Side-chain swaps in a nanobody against an actinomycete glyoxalase

The starting design was a 117-residue nanobody, modelled against the strands and neighbouring loops of a glyoxalase from Actinomycetes.

Target sequence: MSESDSNIVEVVARVYVEDLNAALPLYQQLSGGGDPHRFGFRDIQLAKIGSFLLIQGADEEVRSHTATIAVRDISLVEAAISEAGGALLEGPTPGPNGPRLIARHPDGNIIEYIQRSNLERS

Starting nanobody: EVQLVESGGGLVQPGRSLTLSCAASGSIFEDDAMGWYRQAPGKQRELVAAITREGTYYADSVKGRFTISRDNAKNSIYLQMNSLRPEDTALYYCAREFDYLPSLSYWGQGTQVTVSS

In silico complex, binder last:
């Protein structure tokens, strides 16, 4: 019995907001009340809660990316995007969280893909 | 804002060892991945080693010779480099990637490692 036929592990919705603190309570409630993981990068403030990544202060480039999608095998994404007539805007590139790439789909959507590898446990 | 400061580079003979250090200041990123990259003249930057809460990664060219470690009390990661070879000569960078937004990252200024006889 196949446990999974999908390459997708997780879809993280990027939520661009003007005021992170004002927005966060709704997303906490929708996610079941868990604590957000907050962090900052330059003028950008972020909070991960459940499947939401709230982003305050995103510039035009960051706002152009609609989602982050975690997959089992990024080479399948690369092949599928190429066959469909999309383009790889960046990568695939090895990274500390696993290989990653940014693709423009044939429909114009820009999505960042990361491979959730089984990192060796130390 | 988080700052990353590398140290420990230098000129060494083949077969010797070096330990690189990377100290992070500012907000702590326990869930984020940290890693060491290197860039030799005329080559692209490559990931050498990485450490996350779930484990470690090493490039094939350094596996068995290099060891990455983390000391949370000192907010630091280290790269122990043993059996150094001339091809390990490069500028070594410490970097931090945000989980779920890895295209945004912090980088150190780099520390030079030169291995020559």
């Amino acid at each position: 019995m196949s446990e999974s036929d999908s390459n997708i592990v997780e879809v993280v919705a990027r939520v661009y907001v003007e005021d992170l603190n004002a927005a966060l309570p709704l997303y906490q409630q929708l996610s079941g009340g868990g604590d957000p993981h907050r962090f900052g990068f330059r003028d950008i403030q972020l909070a991960k809660i459940g499947s939401f990544l709230l982003i305050q202060g995103a510039d035009e480039e960051v706002r152009s990316h609609t989602a982050t999608i975690a997959v089992r095998d990024i080479s399948l994404v690369e092949a599928a995007i190429s066959e469909a007539g999309g383009a790889l805007l960046e990568g695939p590139t090895p990274g500390p969280n696993g290989p990653r790439l940014i693709a423009r789909h044939p429909d114009g959507n820009i999505i960042e893909y990361i491979q959730r590898s089984n990192l060796e446990r130390s | 804002e988080v700052q990353l400061v590398e140290s420990g580079g230098g000129l060494v003979q083949p077969g010797r060892s070096l330990t690189l250090s990377c100290a992070a200041s500012g907000s702590i990123f326990e869930d984020d991945a940290m890693g060491w990259y290197r860039q030799a003249p005329g080559k692209q930057r490559e990931l050498v080693a990485a450490i996350t809460r779930e484990g470690t990664y090493y490039a094939d060219s350094v596996k068995g010779r290099f060891t990455i470690s983390r000391d949370n009390a000192k907010n630091s990661i280290y790269l122990q480099m043993n059996s150094l070879r001339p091809e390990d000569t490069a500028l070594y960078y410490c970097a931090r990637e945000f989980d779920y937004l890895p295209s945004l990252s912090y980088w150190g200024q780099g520390t030079q490692v030169t291995v020559s006889s």

Numbering runs sequentially along each chain, not by an antibody scheme. The binder's CDR3 loop supplied most of the interface, reaching the target's aromatic Phe39 and Phe41 and charged Arg100 and Glu112, while binder Ala33, Tyr37, Leu47 and Ala50 gathered around target Pro96. All structures and binding changes here were computed, not measured.

The first candidate, F98P, replaced a CDR3 phenylalanine that lay against target Phe39 and Phe41. Per the model, it probably boosted affinity, and it was kept. Pro98 still met target Phe41, and both its backbone and neighbouring binder Glu97 gained hydrogen bonds to target Asn97. Proline restricts the backbone, which may have held the loop in a shape suited to those bonds.

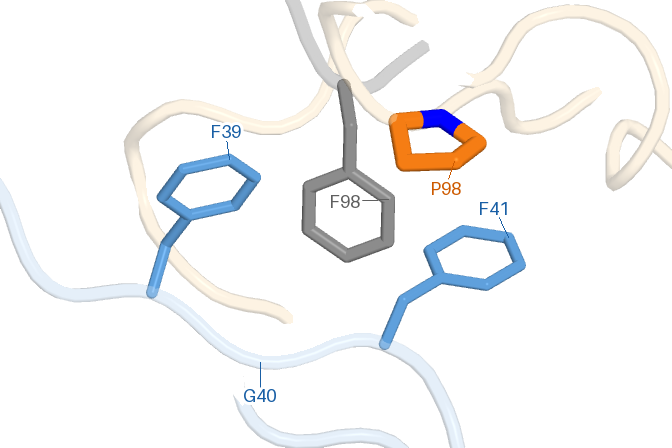
F98P beside target Phe39 and Phe41, with the old side chain gray, the new one orange and target residues blue. The close-ups each come from a single predicted structure, whose polar contacts are dashed; the text goes by what most predictions agree on, which may be fewer bonds.

L104M changed a CDR3 leucine touching target Phe41 and Val62. The predicted binding outlook was neutral, so leucine stayed. Methionine kept both contacts and also reached target Arg42 and Ile44, but the cost of ordering a more flexible chain may have offset that reach.

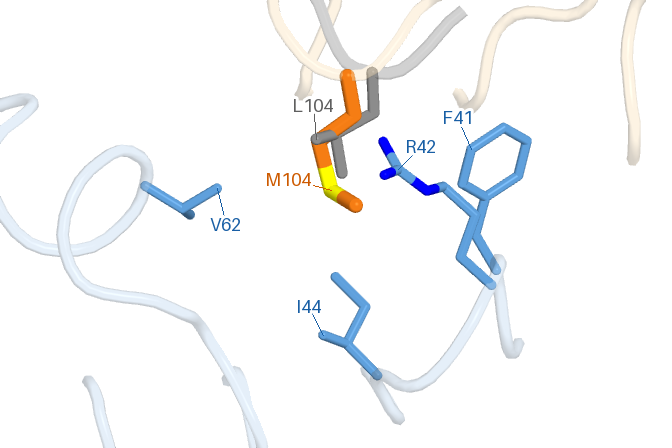
L104M with target Phe41, Arg42, Ile44 and Val62.

F29D+S105Q altered CDR1 Phe29, which had no lasting target contact, and CDR3 Ser105, which hydrogen-bonded to target Arg100. In a word, the prediction was better, and both swaps were carried forward. Asp29 grazed target Phe39, Gln105 kept the hydrogen bond, and binder Glu1 settled against target Arg42. These modest changes did not reveal which swap helped, or why.

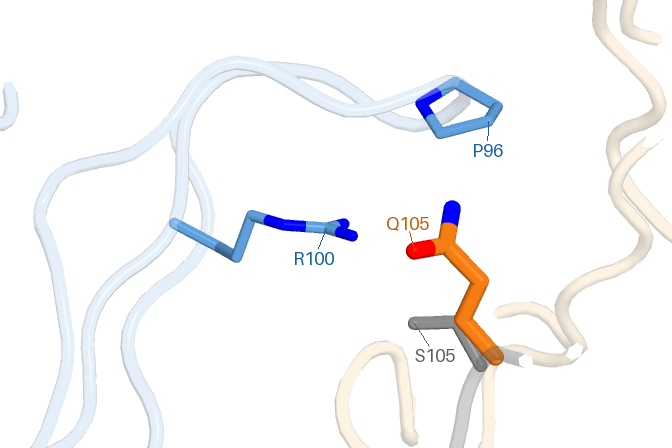
S105Q with target Pro96 and Arg100.

In D32N+E97Y, the old CDR1 aspartate rested on target Phe41, while the CDR3 glutamate touched target Pro96, hydrogen-bonded to Asn97 and formed a salt bridge with Arg100. Carrying this pair, the binder was predicted to bind far worse than the best design so far, and both swaps were dropped. Asn32 only brushed the target, and Tyr97 retained just the Pro96 contact. Losing the charge pairing was a plausible cause, though neither swap was tried alone.

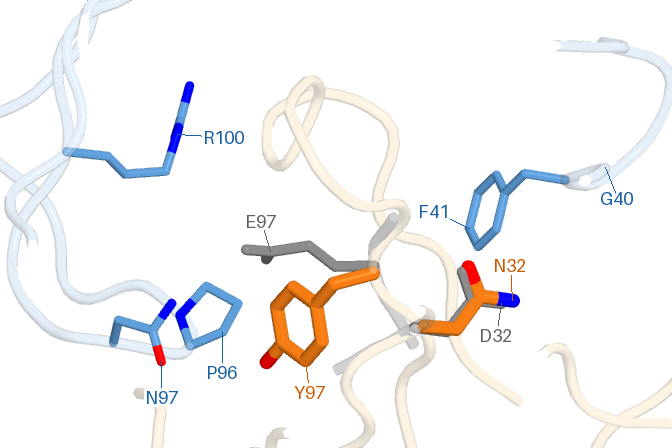
D32N+E97Y with target Phe41, Pro96, Asn97 and Arg100.

E54Q removed the charge from a CDR2 glutamate that skimmed target Arg121. For this variant, computed affinity stayed level, and Glu54 remained. Glutamine made no persistent contact, suggesting that this peripheral charge contributed little.

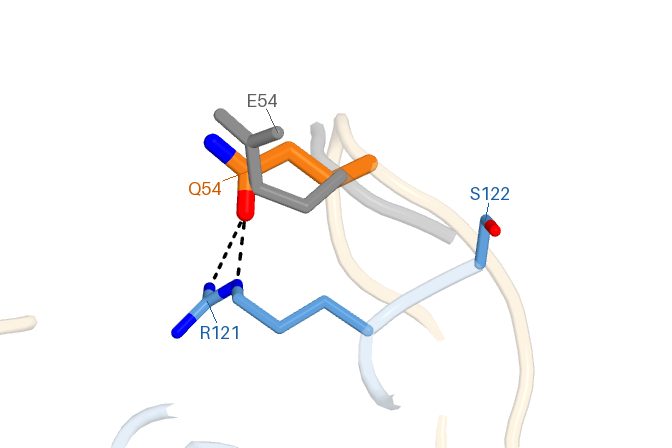
E54Q with target Arg121 and Ser122.

P98A exchanged the proline that touched target Phe41 and bonded through its backbone to Asn97. According to the model, it probably lowered affinity, so proline stayed. Alanine kept the Phe41 contact but lost the hydrogen bond, consistent with the proline ring shaping the loop in a way a merely small residue could not.

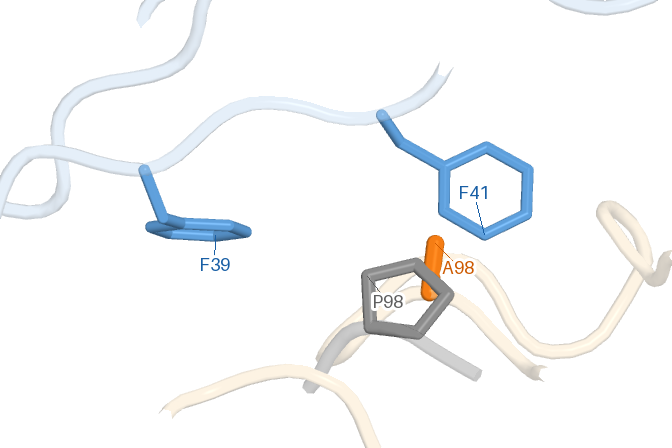
P98A with target Phe39 and Phe41.

D29L+L104F replaced binder Asp29, at the fringe of target Phe39, and binder Leu104, which leaned on target Phe41. The modelled outlook for binding was negative, and the pair was set aside. Phe104 spread across target Arg14, Phe39, Phe41, Leu46, Leu53 and Val62, but the binder shifted, losing its Glu1 salt bridge to target Arg42 and its Asp31 hydrogen bond to target His37. The shift may have cost more than the packing returned, though either swap could have contributed.

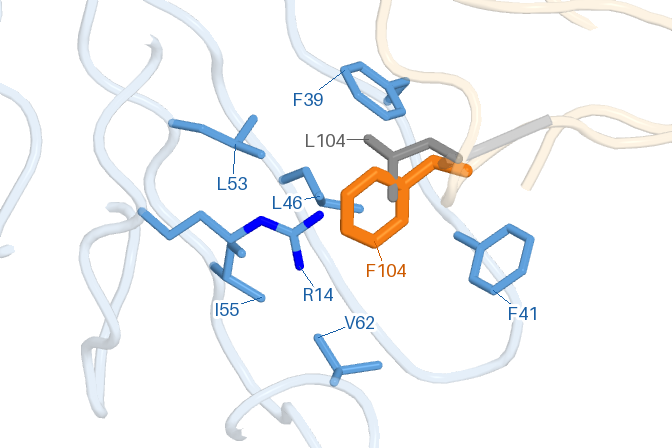
L104F, with the old binder laid onto the new pose, among target Arg14, Phe39, Phe41, Leu46, Leu53 and Val62.

E54D+P102L shortened the glutamate near target Arg121 and replaced a CDR3 proline seated on target Arg100, Glu112 and Ile114. Summed up briefly, the prediction was far worse, and neither swap was kept. Asp54 remained peripheral. Leu102 kept the proline's partners and added backbone hydrogen bonds, but binder Ser103 lost its backbone bond to target Glu112, and binder Gln105 its bond to target Arg100. A reshaped loop could explain this, although the two swaps were not separated.

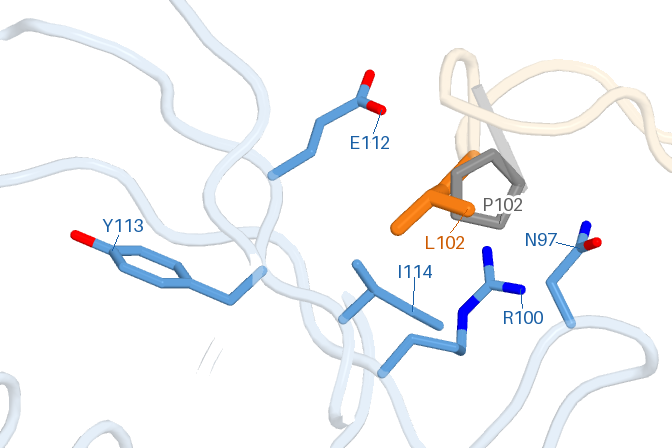
P102L with target Arg100, Glu112 and Ile114.

D99Q neutralized a CDR3 aspartate that formed a salt bridge with target Arg116. With it, the binder was expected to bind better than the best design so far, and the swap was adopted. Gln99 gave up the bridge and only lightly touched target His37, Phe39 and Asn97, so the contacts did not explain the gain. Possibly the aspartate had paid more to shed water than its salt bridge returned.

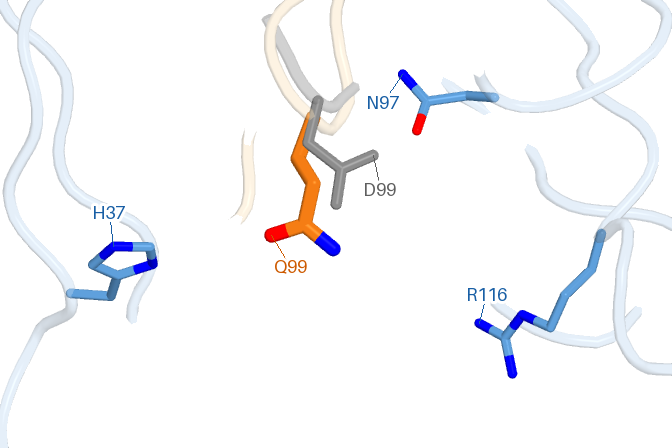
D99Q with target His37, Asn97 and Arg116.

P98F put the starting phenylalanine back in place of the proline that met target Phe41 and Asn97. Predicted affinity fell steeply relative to the best design so far, and proline was retained. The aromatic ring lay against target His37, Phe39, Leu46 and Leu53, without the backbone bond to Asn97. Loop shape again seemed to matter more here than the amount of hydrophobic contact.

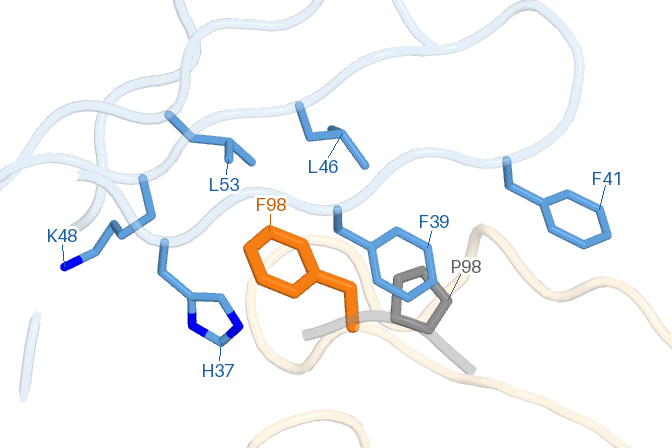
P98F with target His37, Phe39, Phe41, Leu46 and Leu53.

Y100E changed a CDR3 tyrosine that rested on target Val12, Lys48 and Leu53, its backbone hydrogen-bonded to Thr68. Per the model, it probably lowered affinity by a wide margin, and it was discarded. Glutamate kept the backbone bond but lost Val12 and sat close to target Glu10. Repulsion between like charges and the loss of the ring's packing were both likely costs.

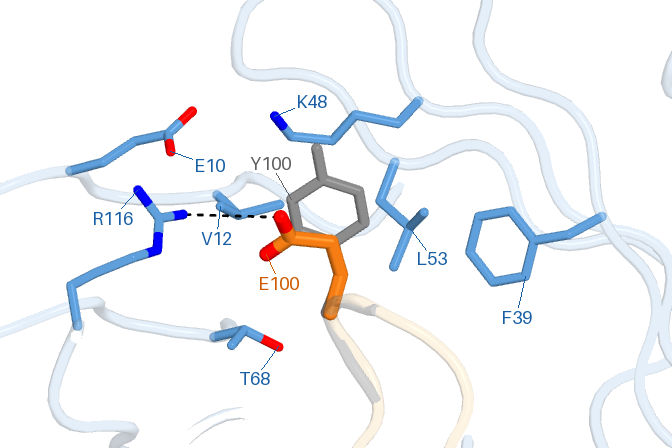
Y100E with target Glu10, Val12, Lys48, Leu53 and Thr68.

L101E replaced a CDR3 leucine nestled among target Arg14, Leu46, Leu53 and Ile55. Its computed binding outlook was strongly negative, so leucine stayed. The model could not place this candidate reliably, leaving its contacts unknown. A charged group would presumably be costly to bury in such a hydrophobic patch, even with an arginine nearby.

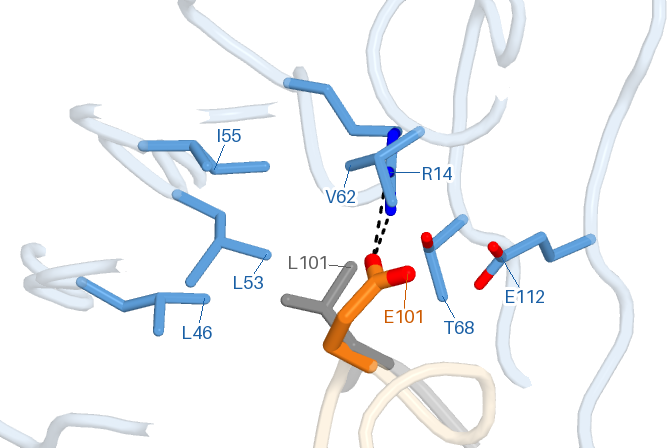
L101E with target Arg14, Leu46, Leu53 and Ile55.

S103E altered a CDR3 serine that hydrogen-bonded to target Glu112 through both backbone and side chain. In one word, the prediction was neutral, and serine remained. Glutamate traded those bonds for a salt bridge with target Arg14 and a hydrogen bond to His65, while approaching the like charge of Glu112. Gains and losses may have cancelled.

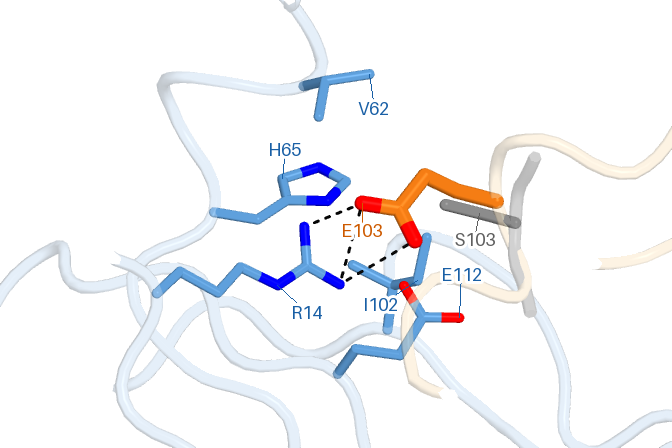
S103E with target Arg14, His65 and Glu112.

L104I exchanged the leucine on target Phe41 for its isomer. Carrying L104I, the binder was predicted to bind far worse than the best design so far, and the swap was dropped. Isoleucine still touched Phe41, but binder Glu1 lost its packing and salt bridge with target Arg42. Since methionine had been tolerated, branching next to the backbone may have been the difficulty, though the contacts hardly accounted for so large a drop.

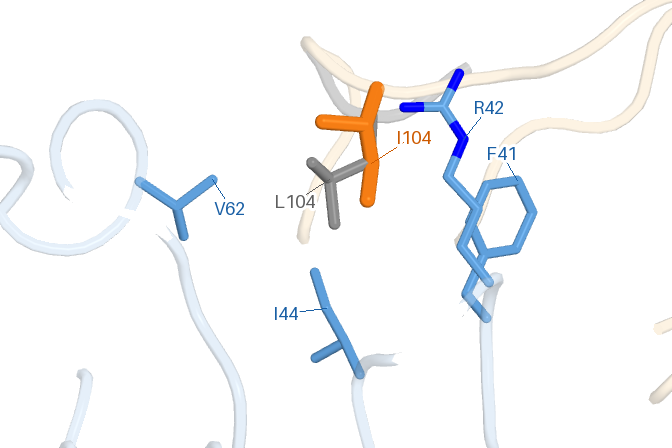
L104I with target Phe41, Arg42, Ile44 and Val62.

E54Y+Y100N changed binder Glu54, by then without a stable contact, and the tyrosine lying on target Val12, Lys48 and Leu53. For this variant, modelled affinity fell sharply, and neither swap was kept. No trustworthy arrangement of the complex emerged. Losing the ring at position 100 would fit the Y100E result, but a cost from Tyr54 could not be excluded.

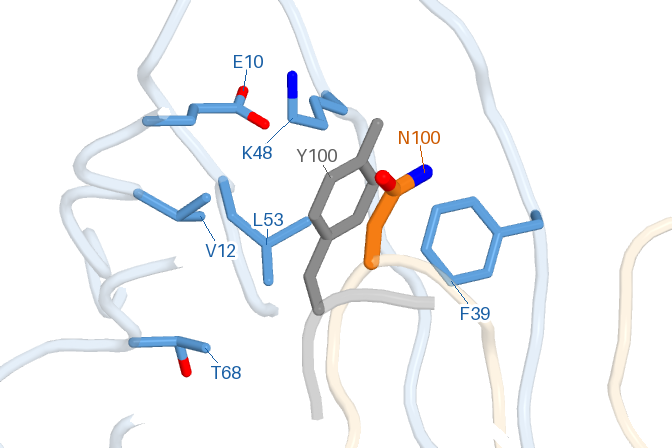
Y100N with target Val12, Lys48, Leu53 and Thr68.

S103K put a positive charge in place of the serine bonded to target Glu112. By the model's estimate, it probably did not alter affinity, so serine stayed. Lysine kept the backbone bond, touched target Ile102 and formed salt bridges with target Glu61 and Glu90. As with glutamate here, the new pairings may only have repaid the cost of ordering and desolvating a long, charged chain.

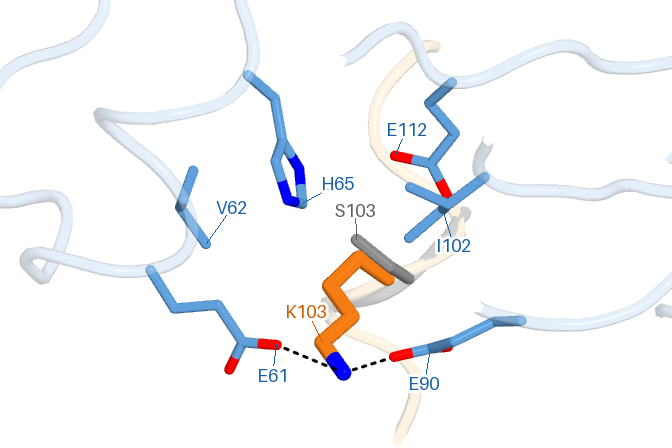
S103K with target Glu61, Glu90, Ile102 and Glu112.

The best design overall carried F29D+F98P+D99Q+S105Q. It was predicted to bind far better than the start, with a confidently modelled interface in which binder Asp29 now hydrogen-bonded to target His37.

Final nanobody: EVQLVESGGGLVQPGRSLTLSCAASGSIDEDDAMGWYRQAPGKQRELVAAITREGTYYADSVKGRFTISRDNAKNSIYLQMNSLRPEDTALYYCAREPQYLPSLQYWGQGTQVTVSS

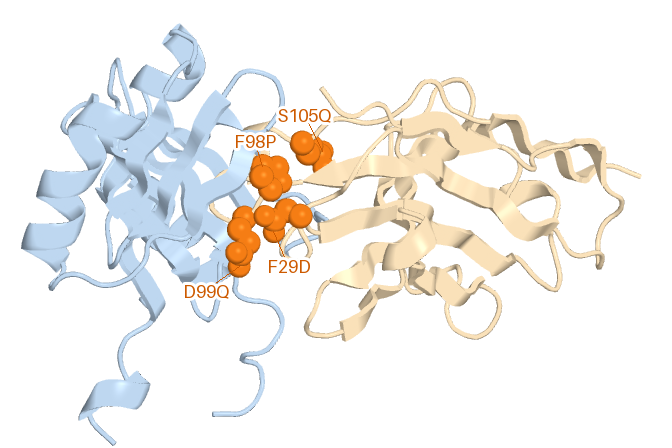
The final complex, with the target pale blue, the binder pale orange and side chains that differ from the start as orange spheres.

Against this target, the predictions favored an interface carried by CDR3. They preferred proline at binder position 98, beside target Phe41 and Asn97, and aromatic Tyr100 and aliphatic Leu101 on the hydrophobic strand surface around target Leu53. Binder position 104 suited leucine or methionine, and 99 did better with neutral glutamine than with aspartate. On the evidence of paired swaps only, they also favored binder Glu97 and Pro102 facing target Arg100, along with binder Asp29, Asp32 and Gln105.

Binder position 103 accepted either charge and 54 accepted glutamine, all without predicted gain. The predictions argued against acidic side chains at 100 or 101, isoleucine at 104 and alanine or phenylalanine at 98, and against choosing a swap simply because it added contacts or salt bridges.